# Substitutions in a minibinder against Helcobacillus MutT

The target is the 8-oxo-dGTP pyrophosphatase MutT from Helcobacillus, a member of the NUDIX family of nucleotide hydrolases. The binder is a helical minibinder of 81 residues.

Target sequence: MSTPPSPDRVPAFLDALRTHLAAERPWADVPAQDGAVSDSAVLALISGTSLDDAAILIEERAHTMRSQPAQFALPGGRRDPGDATAEATAVRETWEEVGLSADRFTVLGALPPVVLALRDIRVVPVIAWMPSAPASLTLSEAEVHRVLCPPLRGPGSLSDPAVVCWARAMGRSMGEAYDLPQDPDDPDDDAFVWGFTAGLLRRLLAAIDPSLVVEPTEERPVPAYRVWRPAG

Starting binder: SIDAVFKIMDEYDFSFSEISRIVQAVVDYLFEQLENGEMTEEELEEEINKLFDYLEEKYGGEEDFQYFLIEIVFDVLRRLR

The two are predicted to dock like this:
């Protein structure tokens, strides 16, 4: 039977991050929010052997989804009755959405949950590692439009000052964002990551290495079609 | 008017779950006024900005408020289409 990469293979650049992670978290240990009934988990999958080749997997949600269509997110979803732990939820949803099986990566632990108050949703970020970015994935067309693996360091990365910005929408600053470089010859090829996912990526980068966290110096508008893109 | 809703929200200590329901009801009401022709798009935007200003003033120091604001903005932008 195939097994995940040995924990001994986890590279040293993740040592600091690992000190911030809780071991496997039973769903029973996640405190209930006032009136909330929905628990979710996401998988922050870090690939690579050093900061120079490290990347994080994100997905563009399918344009046909009822909630948050065409937004960039980490793989994940709601707890199912058979999910004993937040880790089990994140791993199952990753398989269902992008076809990446649990034997391809090593779960490192979880960050503290984040609450999305308007939707009464609690999200547990589960952190995992694999030796190199996954190639050739079978995506769920119902849930995922595409996958990106932005690098942590270098030009066009999550730590590139040209990428990091403040999001602007409705005449207001909407927090941190990543305006990822895409093919300039494809007018539909953009990747503007904002909101919950951007905030979580910033927290993850800080836990890996604070030098990866770049303070934004510019505001950029959230592309209107990014919010309004129904599936074809 | 939404000013009356703000007075009620000042008077009671609602949970974030309760605030979320109130805000959704206010947004639903405003879009109903637009659909019925009782409010222009410009007037709707003014009322939405009043709502945002109130929420930022009252809850801007709360943990996760930015995510709360973002979710409201998503709902408003979706419905203006």
């Amino acid at each position: 039977m195939s097994t995940p990469p040995s924990p001994d293979r986890v590279p040293a650049f993740l040592d600091a991050l690992r000190t911030h992670l809780a071991a496997e978290r039973p769903w029973a240990d996640v405190p209930a929010q006032d009136g909330a009934v929905s628990d979710s988990a996401v998988l922050a999958l870090i690939s690579g052997t050093s900061l120079d080749d490290a990347a994080i997997l994100i997905e563009e949600r399918a344009h046909t989804m009822r909630s948050q269509p065409a937004q960039f997110a980490l793989p994940g979803g709601r707890r199912d009755p058979g999910d004993a732990t937040a880790e089990a939820t994140a791993v199952r949803e990753t398989w269902e959405e992008v076809g990446l099986s649990a034997d391809r990566f090593t779960v490192l632990g979880a960050l503290p949950p984040v609450v999305l108050a308007l939707r009464d949703i609690r999200v547990v970020p589960v952190i995992a590692w694999m030796p190199s970015a996954p190639a050739s994935l079978t995506l769920s067309e119902a849930e995922v439009h595409r996958v990106l693996c932005p690098p942590l360091r270098g030009p066009g990365s999550l730590s590139d000052p040209a990428v990091v910005c403040w999001a602007r929408a409705m005449g207001r600053s909407m927090g941190e964002a990543y305006d990822l470089p895409q093919d300039p010859d494809d007018p539909d090829d953009d990747a503007f990551v904002w909101g919950f996912t951007a905030g979580l990526l910033r927290r993850l980068l800080a836990a890996i290495d604070p030098s990866l966290v770049v303070e934004p110096t510019e505001e950029r508008p959230v592309p209107a079609y990014r919010v309004w893109r129904p599936a074809g | 008017s939404i000013d009356a809703v703000f007075k009620i929200m000042d008077e009671y200590d609602f949970s974030f779950s309760e605030i979320s329901r109130i805000v959704q009801a206010v947004v639903d009401y405003l879009f109903e006024q637009l659909e019925n022709g009782e409010m222009t798009e410009e007037e709707l935007e003014e009322e939405i900005n009043k709502l945002f200003d109130y929420l930022e003033e009252k809850y801007g120091g709360e943990e996760d408020f930015q995510y709360f604001l973002i979710e409201i903005v998503f709902d408003v932008l979706r419905r203006l289409r």

The site includes a nonpolar stretch of the target from Val114 to Leu118, followed by Arg119, and a patch formed by Met170, Arg172 and Met174. Trp194, Gly195, Phe196, Val227 and Trp228 also contribute. The binder lays helix 4 across this surface, with helix 2 beside the target's Leu118 and helix 3 beside its Arg172.

All structures and outcomes here come from computer predictions of the interface, not from measurements. Each candidate is made from the running best and compared with it.

## R79D

R79D underperforms the starting design in silico. The binder's Arg79, on helix 4, has no consistent contact with the target, yet with aspartate there the complex cannot be modelled with confidence. Reversing the charge might disturb the helix or the binder's overall electrostatics, but the contacts offer no explanation. Arg79 stays.

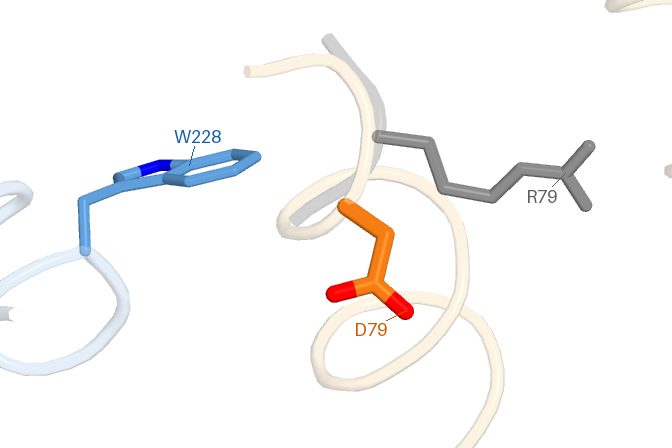
R79D near the target's Trp228, with the variant laid onto the earlier design's pose, the old side chain in gray, the new one in orange and the target in blue. In every panel, a dashed line is a polar contact in that particular model; only those that persist from model to model count as bonds in the text.

## E71D/R81H

The pair E71D/R81H is predicted to bind better. The binder's Glu71, on helix 4, rests against the target's Leu118 and Arg119. Aspartate, one methylene shorter, gives up Leu118 but forms a salt bridge with Arg119. At the binder's C-terminus, His81 lies against the target's Trp228, as Arg81 did.

The salt bridge is a plausible source of the gain, though neither substitution is tested alone. Both enter the running best.

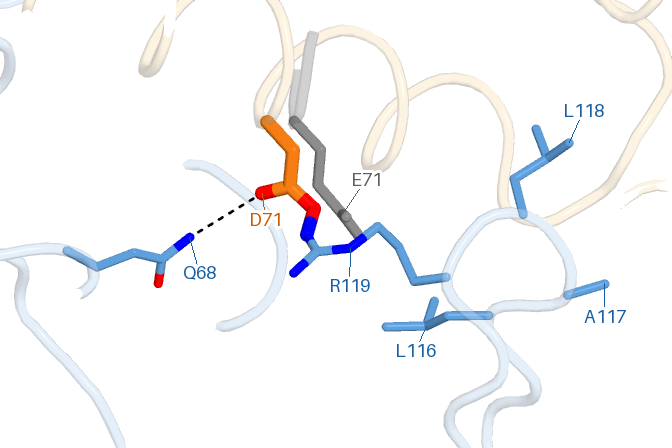
E71D beside the target's Leu116, Ala117, Leu118 and Arg119.

## Q24N

The prediction finds Q24N neutral. Neither glutamine nor the shorter asparagine holds a contact with the target from this position on helix 2. Elsewhere, the binder's Gln66 gains a hydrogen bond to the backbone of the target's Met174, without evident benefit. The running best keeps Gln24.

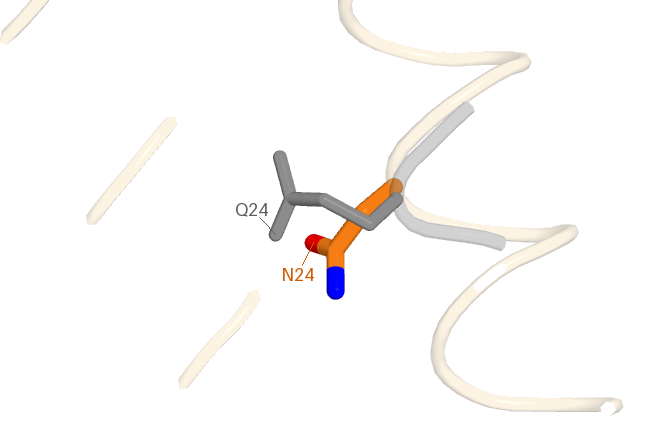
Q24N, with no target residue near enough to be drawn.

## V73A

V73A is predicted to be harmless, though no improvement. On helix 4, the binder's Val73 touches the target's Met170 and Met174, while alanine reaches only Met174. The binder's Gln66 and Leu69 also lose Met174, and its Arg78 loses the target's Pro69. These contacts appear individually modest, since the design tolerates their loss. Val73 is retained.

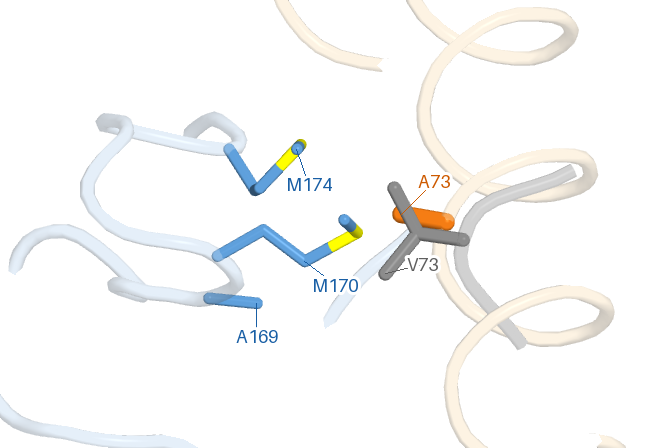
V73A facing the target's Ala169, Met170 and Met174.

## Y67Q/L77I

Together, Y67Q and L77I come out behind in the prediction. The binder's Tyr67, on helix 4, lies over the target's Leu116, Gly195 and Phe196. Glutamine keeps Leu116 and Phe196 and adds a hydrogen bond to the Phe196 backbone, but loses Gly195. Further along the helix, Ile77 meets the target's Met170 and Val227 just as leucine does. The binder's Gln66 slips off Met174.

A flexible amide may be a poor replacement for a broad ring on this nonpolar patch, although isoleucine's branching could also cost something. Neither substitution is kept.

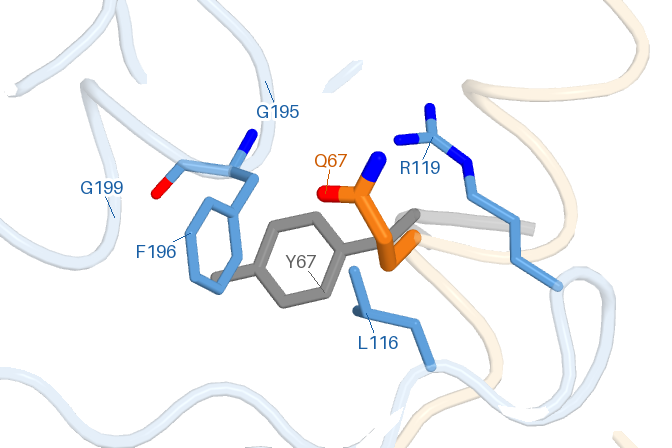
Y67Q among the target's Leu116, Gly195, Phe196 and Gly199.

## F52Y

F52Y is predicted to be deleterious. The binder's Phe52, on helix 3, leans against the target's Arg172, and tyrosine does the same. Its hydroxyl gains no hydrogen bond to the target, and the binder's Arg78 loses contact with the target's Pro69. The extra bulk and polarity may fit poorly here, so the running best is unchanged.

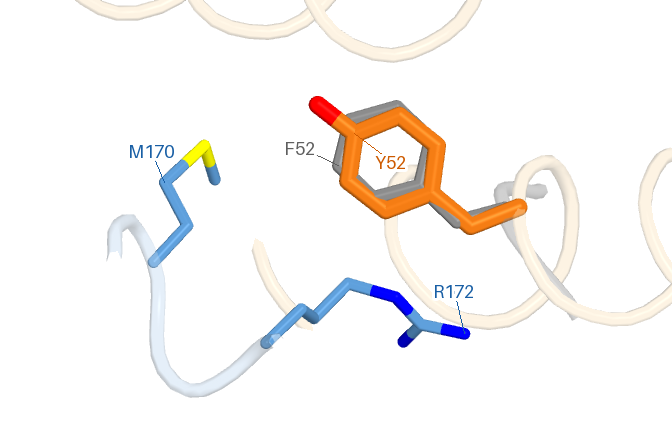
F52Y next to the target's Met170 and Arg172.

## E45M

E45M makes no real difference in silico. The binder's Glu45, on helix 3, has no lasting contact with the target, whereas methionine reaches the target's Met170. An added nonpolar contact need not improve a design, perhaps because one at the rim buries little surface. Glu45 remains.

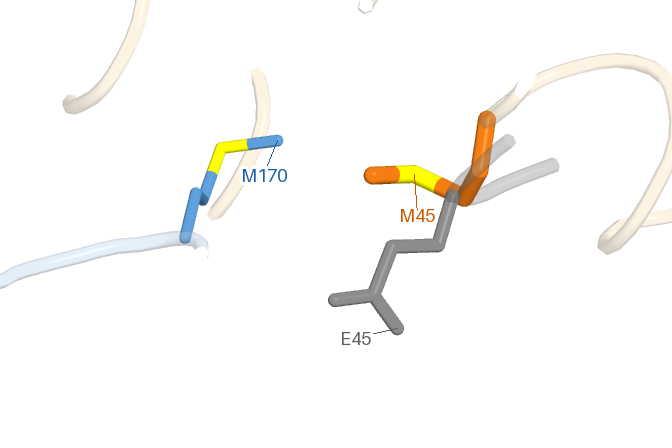
E45M alongside the target's Met170.

## E56D/Y67F

The E56D/Y67F candidate is predicted to bind worse. The binder's Glu56, on helix 3, forms a salt bridge with the target's Arg172, which the shorter aspartate only grazes. Phe67 keeps the target's Leu116 and Phe196 and trades Gly195 for Val114 and Gly199. The binder's Gln66 loses Met174.

The broken salt bridge is a likely cost, but the missing tyrosine hydroxyl could matter too. Both substitutions are dropped.

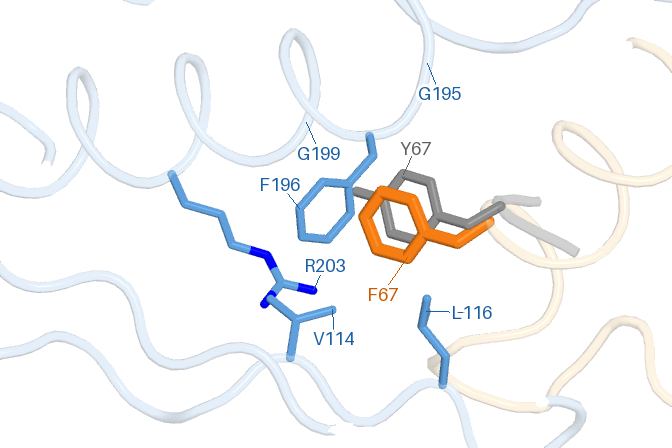
Y67F surrounded by the target's Val114, Leu116, Gly195, Phe196 and Gly199.

## D53I/Y67A

D53I/Y67A underperforms by a wide margin in silico. No reliable binding arrangement emerges, so the new contacts cannot be read. Isoleucine cannot reproduce the salt bridge from the binder's Asp53, on helix 3, to the target's Arg172. Alanine removes the ring that covers the target's Leu116, Gly195 and Phe196. Either loss could be responsible, or both, and neither substitution is carried forward.

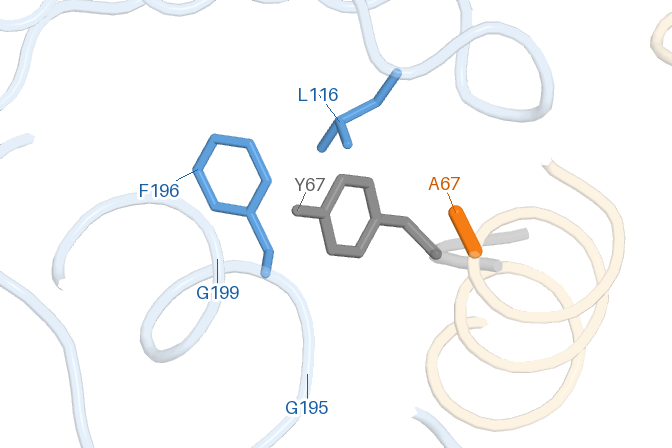
Y67A with the target's Leu116, Gly195, Phe196 and Gly199.

## F68H

With F68H, the candidate comes out behind in the prediction. The binder's Phe68, on helix 4, sits against the target's Leu118. Histidine touches Leu116, Ala117 and Leu118 and hydrogen bonds to the backbone of the latter two. The binder's Ser20 also settles against Leu118, while its Gln66 and Leu69 lose Met174.

Burying a polar ring means stripping away its water, and the new hydrogen bonds may not repay that cost. Phe68 stays.

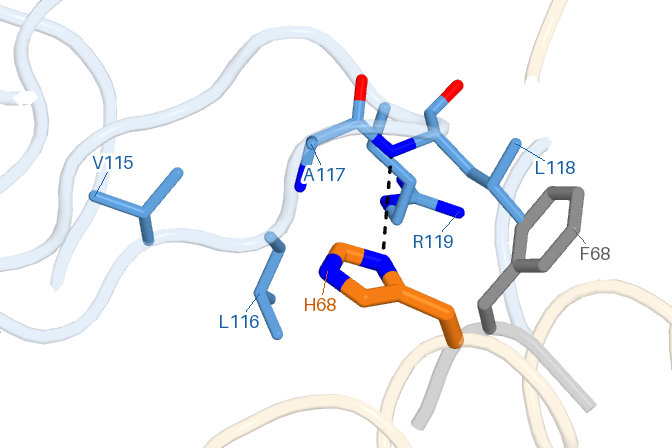
F68H along the target's stretch from Val115 to Arg119.

## S20A

S20A is predicted to bind far better. The binder's Ser20, on helix 2, hydrogen bonds to the backbone of the target's Leu118. Alanine gives up that bond and nestles against Ala117 and Leu118.

Other binder residues adjust. Asn49 gains a backbone hydrogen bond to the target's Arg172, Ile72 reaches Leu118 and Arg78 reaches Val227, while Phe16 loses Ala117 and Gln66 loses Met174. A small nonpolar side chain probably suits this close approach better than a hydroxyl, and alanine also favors helix formation. S20A joins the running best.

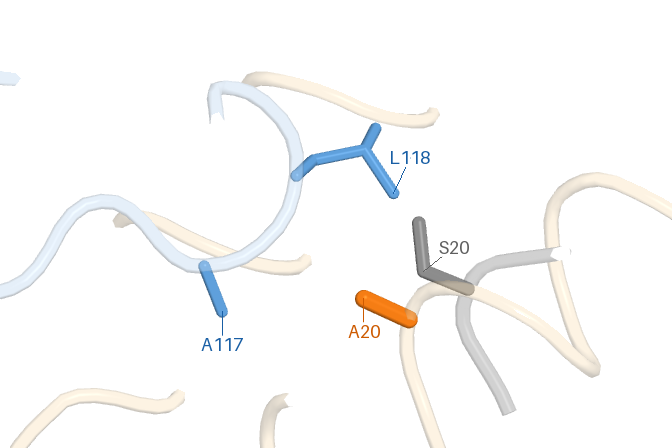
S20A against the target's Ala117 and Leu118.

## I70K

I70K is predicted to be harmful. The binder's Ile70, on helix 4, contacts the target's Met174, Trp194 and Gly195, and lysine loses Trp194. The binder's Asn49 also loses its backbone hydrogen bond to Arg172.

Gains elsewhere do not compensate: the binder's Phe16 regains the target's Ala117, Ser17 hydrogen bonds to Asp34, and Glu63 forms a salt bridge with Arg203. A charge is probably costly in this largely nonpolar spot, and Ile70 is kept.

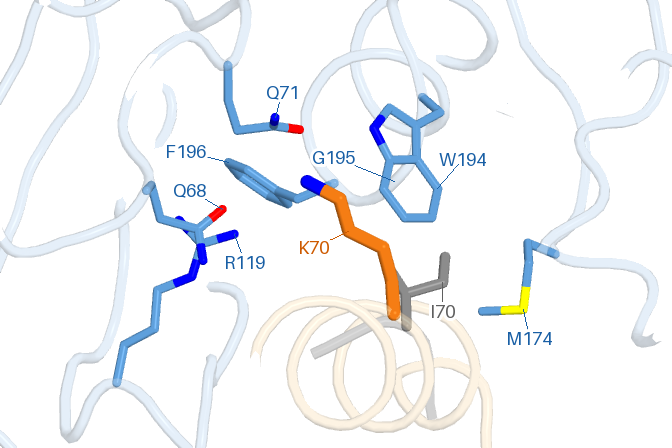
I70K near the target's Met174, Trp194, Gly195 and Phe196.

## A20L

A20L comes out far behind in the prediction. Leucine touches the same target residues as the binder's Ala20, namely Ala117 and Leu118. However, the binder's Asp71 no longer rests against the target's Arg119, and its Arg78 loses Val227. The larger side chain may wedge the partners apart, which suggests that position 20 needs small size as well as nonpolar character. Ala20 remains.

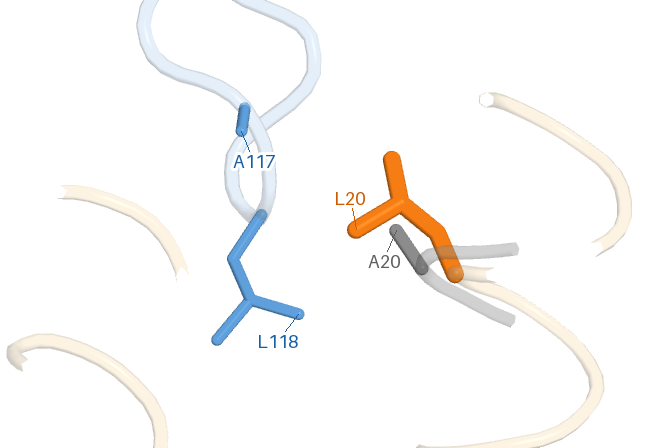
A20L beside the target's Ala117 and Leu118.

## D64N

In silico, D64N performs on a par with the running best. The binder's Asp64, in the loop before helix 4, only brushes the target's Val114 and Val115. Asparagine does likewise and also skims Arg203, while the binder's Ser17 comes against the target's Asp34. The charge seems to matter little at this loosely engaged position, and Asp64 is left in place.

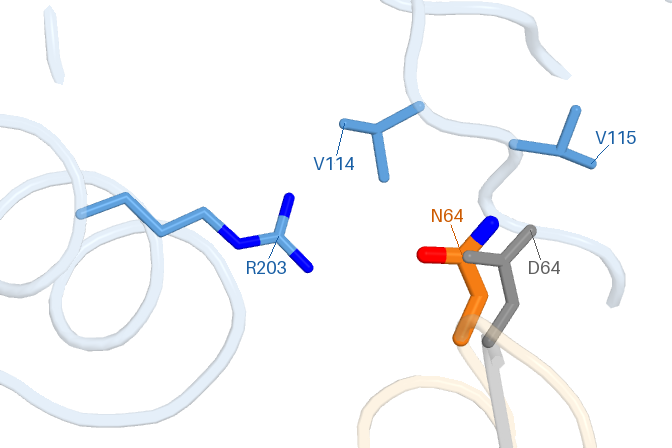
D64N near the target's Val114, Val115 and Arg203.

## R21F

The prediction finds R21F strongly deleterious. Neither arginine nor phenylalanine maintains a target contact from this position on helix 2. The binder's Phe16 regains the target's Ala117, but its Ala20 loses Leu118 and its Arg78 loses Val227. The substitution may shift the helix or remove a useful charge, though direct contacts do not account for so large an effect. Arg21 is retained.

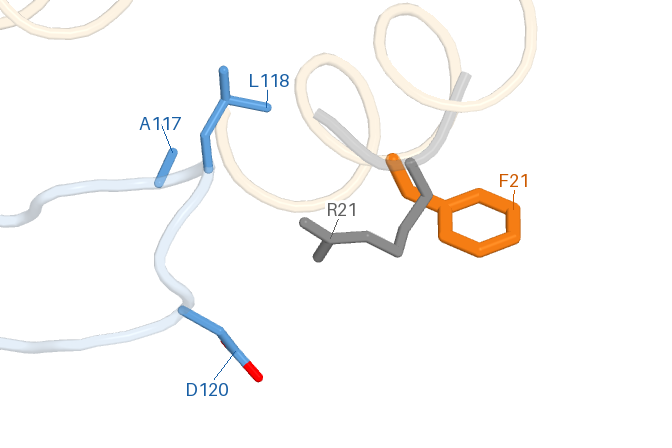
R21F with the target's Ala117, Leu118 and Asp120.

## F52L

F52L outperforms the running best in silico. In that design, the binder's Phe52 touches the target's Met170 and Arg172, whereas leucine touches only Arg172. Nearby, the binder's Ile48 gains Met170 and its Asn49 gains a hydrogen bond to Arg172. On helix 2, Phe16 returns to Ala117.

The smaller side chain may let helix 3 seat more comfortably, a reading that also fits the poorer result with tyrosine. Leu52 is carried forward.

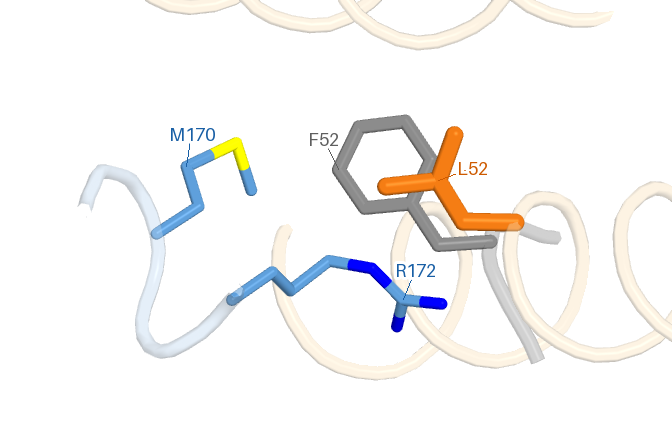
F52L next to the target's Met170 and Arg172.

## E45I

E45I is predicted to be neutral. Isoleucine makes only glancing contact with the target's Met170, where the binder's Glu45 makes none consistently. As with methionine, a nonpolar side chain at this edge of helix 3 seems to add little. Glu45 stays.

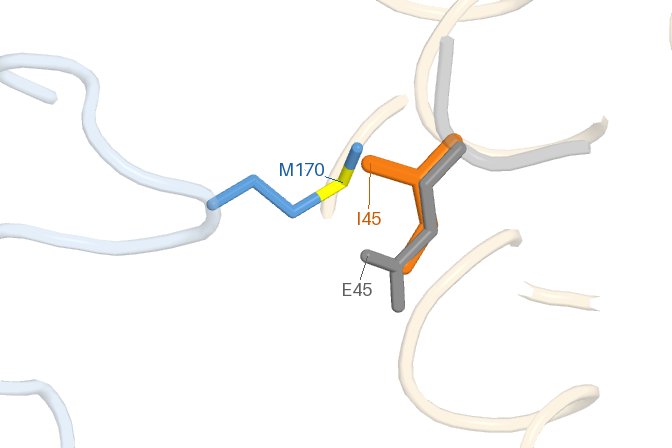
E45I near the target's Met170.

## The resulting design

The overall best carries S20A/F52L/E71D/R81H. It is predicted to bind far better than the starting design, and its interface is modelled with confidence.

Final binder: SIDAVFKIMDEYDFSFSEIARIVQAVVDYLFEQLENGEMTEEELEEEINKLLDYLEEKYGGEEDFQYFLIDIVFDVLRRLH

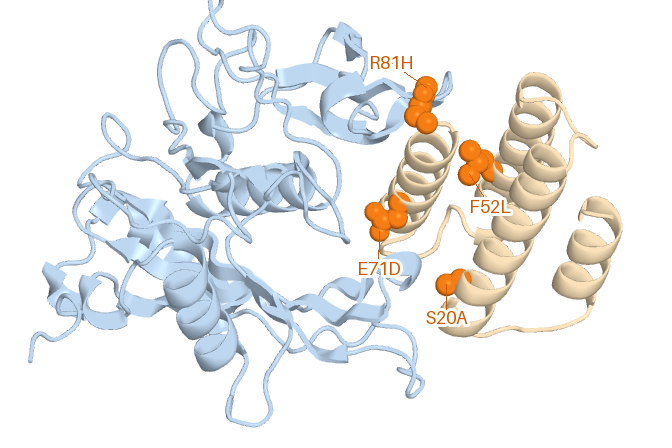
The whole final complex, with the target in pale blue, the binder in pale orange and the side chains that differ from the start as orange spheres.

## What this target wants from a binder

The predictions favor a largely nonpolar face on helix 4. The binder's Phe68 covers the target's Ala117 and Leu118, and its Ile70 meets Met174, Trp194 and Gly195. Both do better than the polar replacements tried. Tyr67 spans the target's Val114, Leu116, Gly195 and Phe196, and every candidate replacing it does worse, though always alongside a second substitution. The binder's Leu69, Val73, Phe74, Val76 and Leu77 extend this face over the target's Met170, Met174 and Val227, with alanine tolerated at position 73.

On the flanking helices, fit appears to matter more than bulk. Binder position 20 favors alanine over serine or leucine, and position 52 favors leucine over an aromatic ring.

The target's arginines are met by acidic side chains: the binder's Asp53 and Glu56 pair with Arg172, and its Asp71 with Arg119. The support for these comes from paired substitutions, as it does for His81 against the target's Trp228.

The predictions argue against crowding binder position 20, adding a hydroxyl at Phe52, or placing histidine at 68 or lysine at 70. They also disfavor R21F and R79D, even though neither arginine holds a contact with the target. The substitutions tried at binder positions 24, 45 and 64 bring little change either way.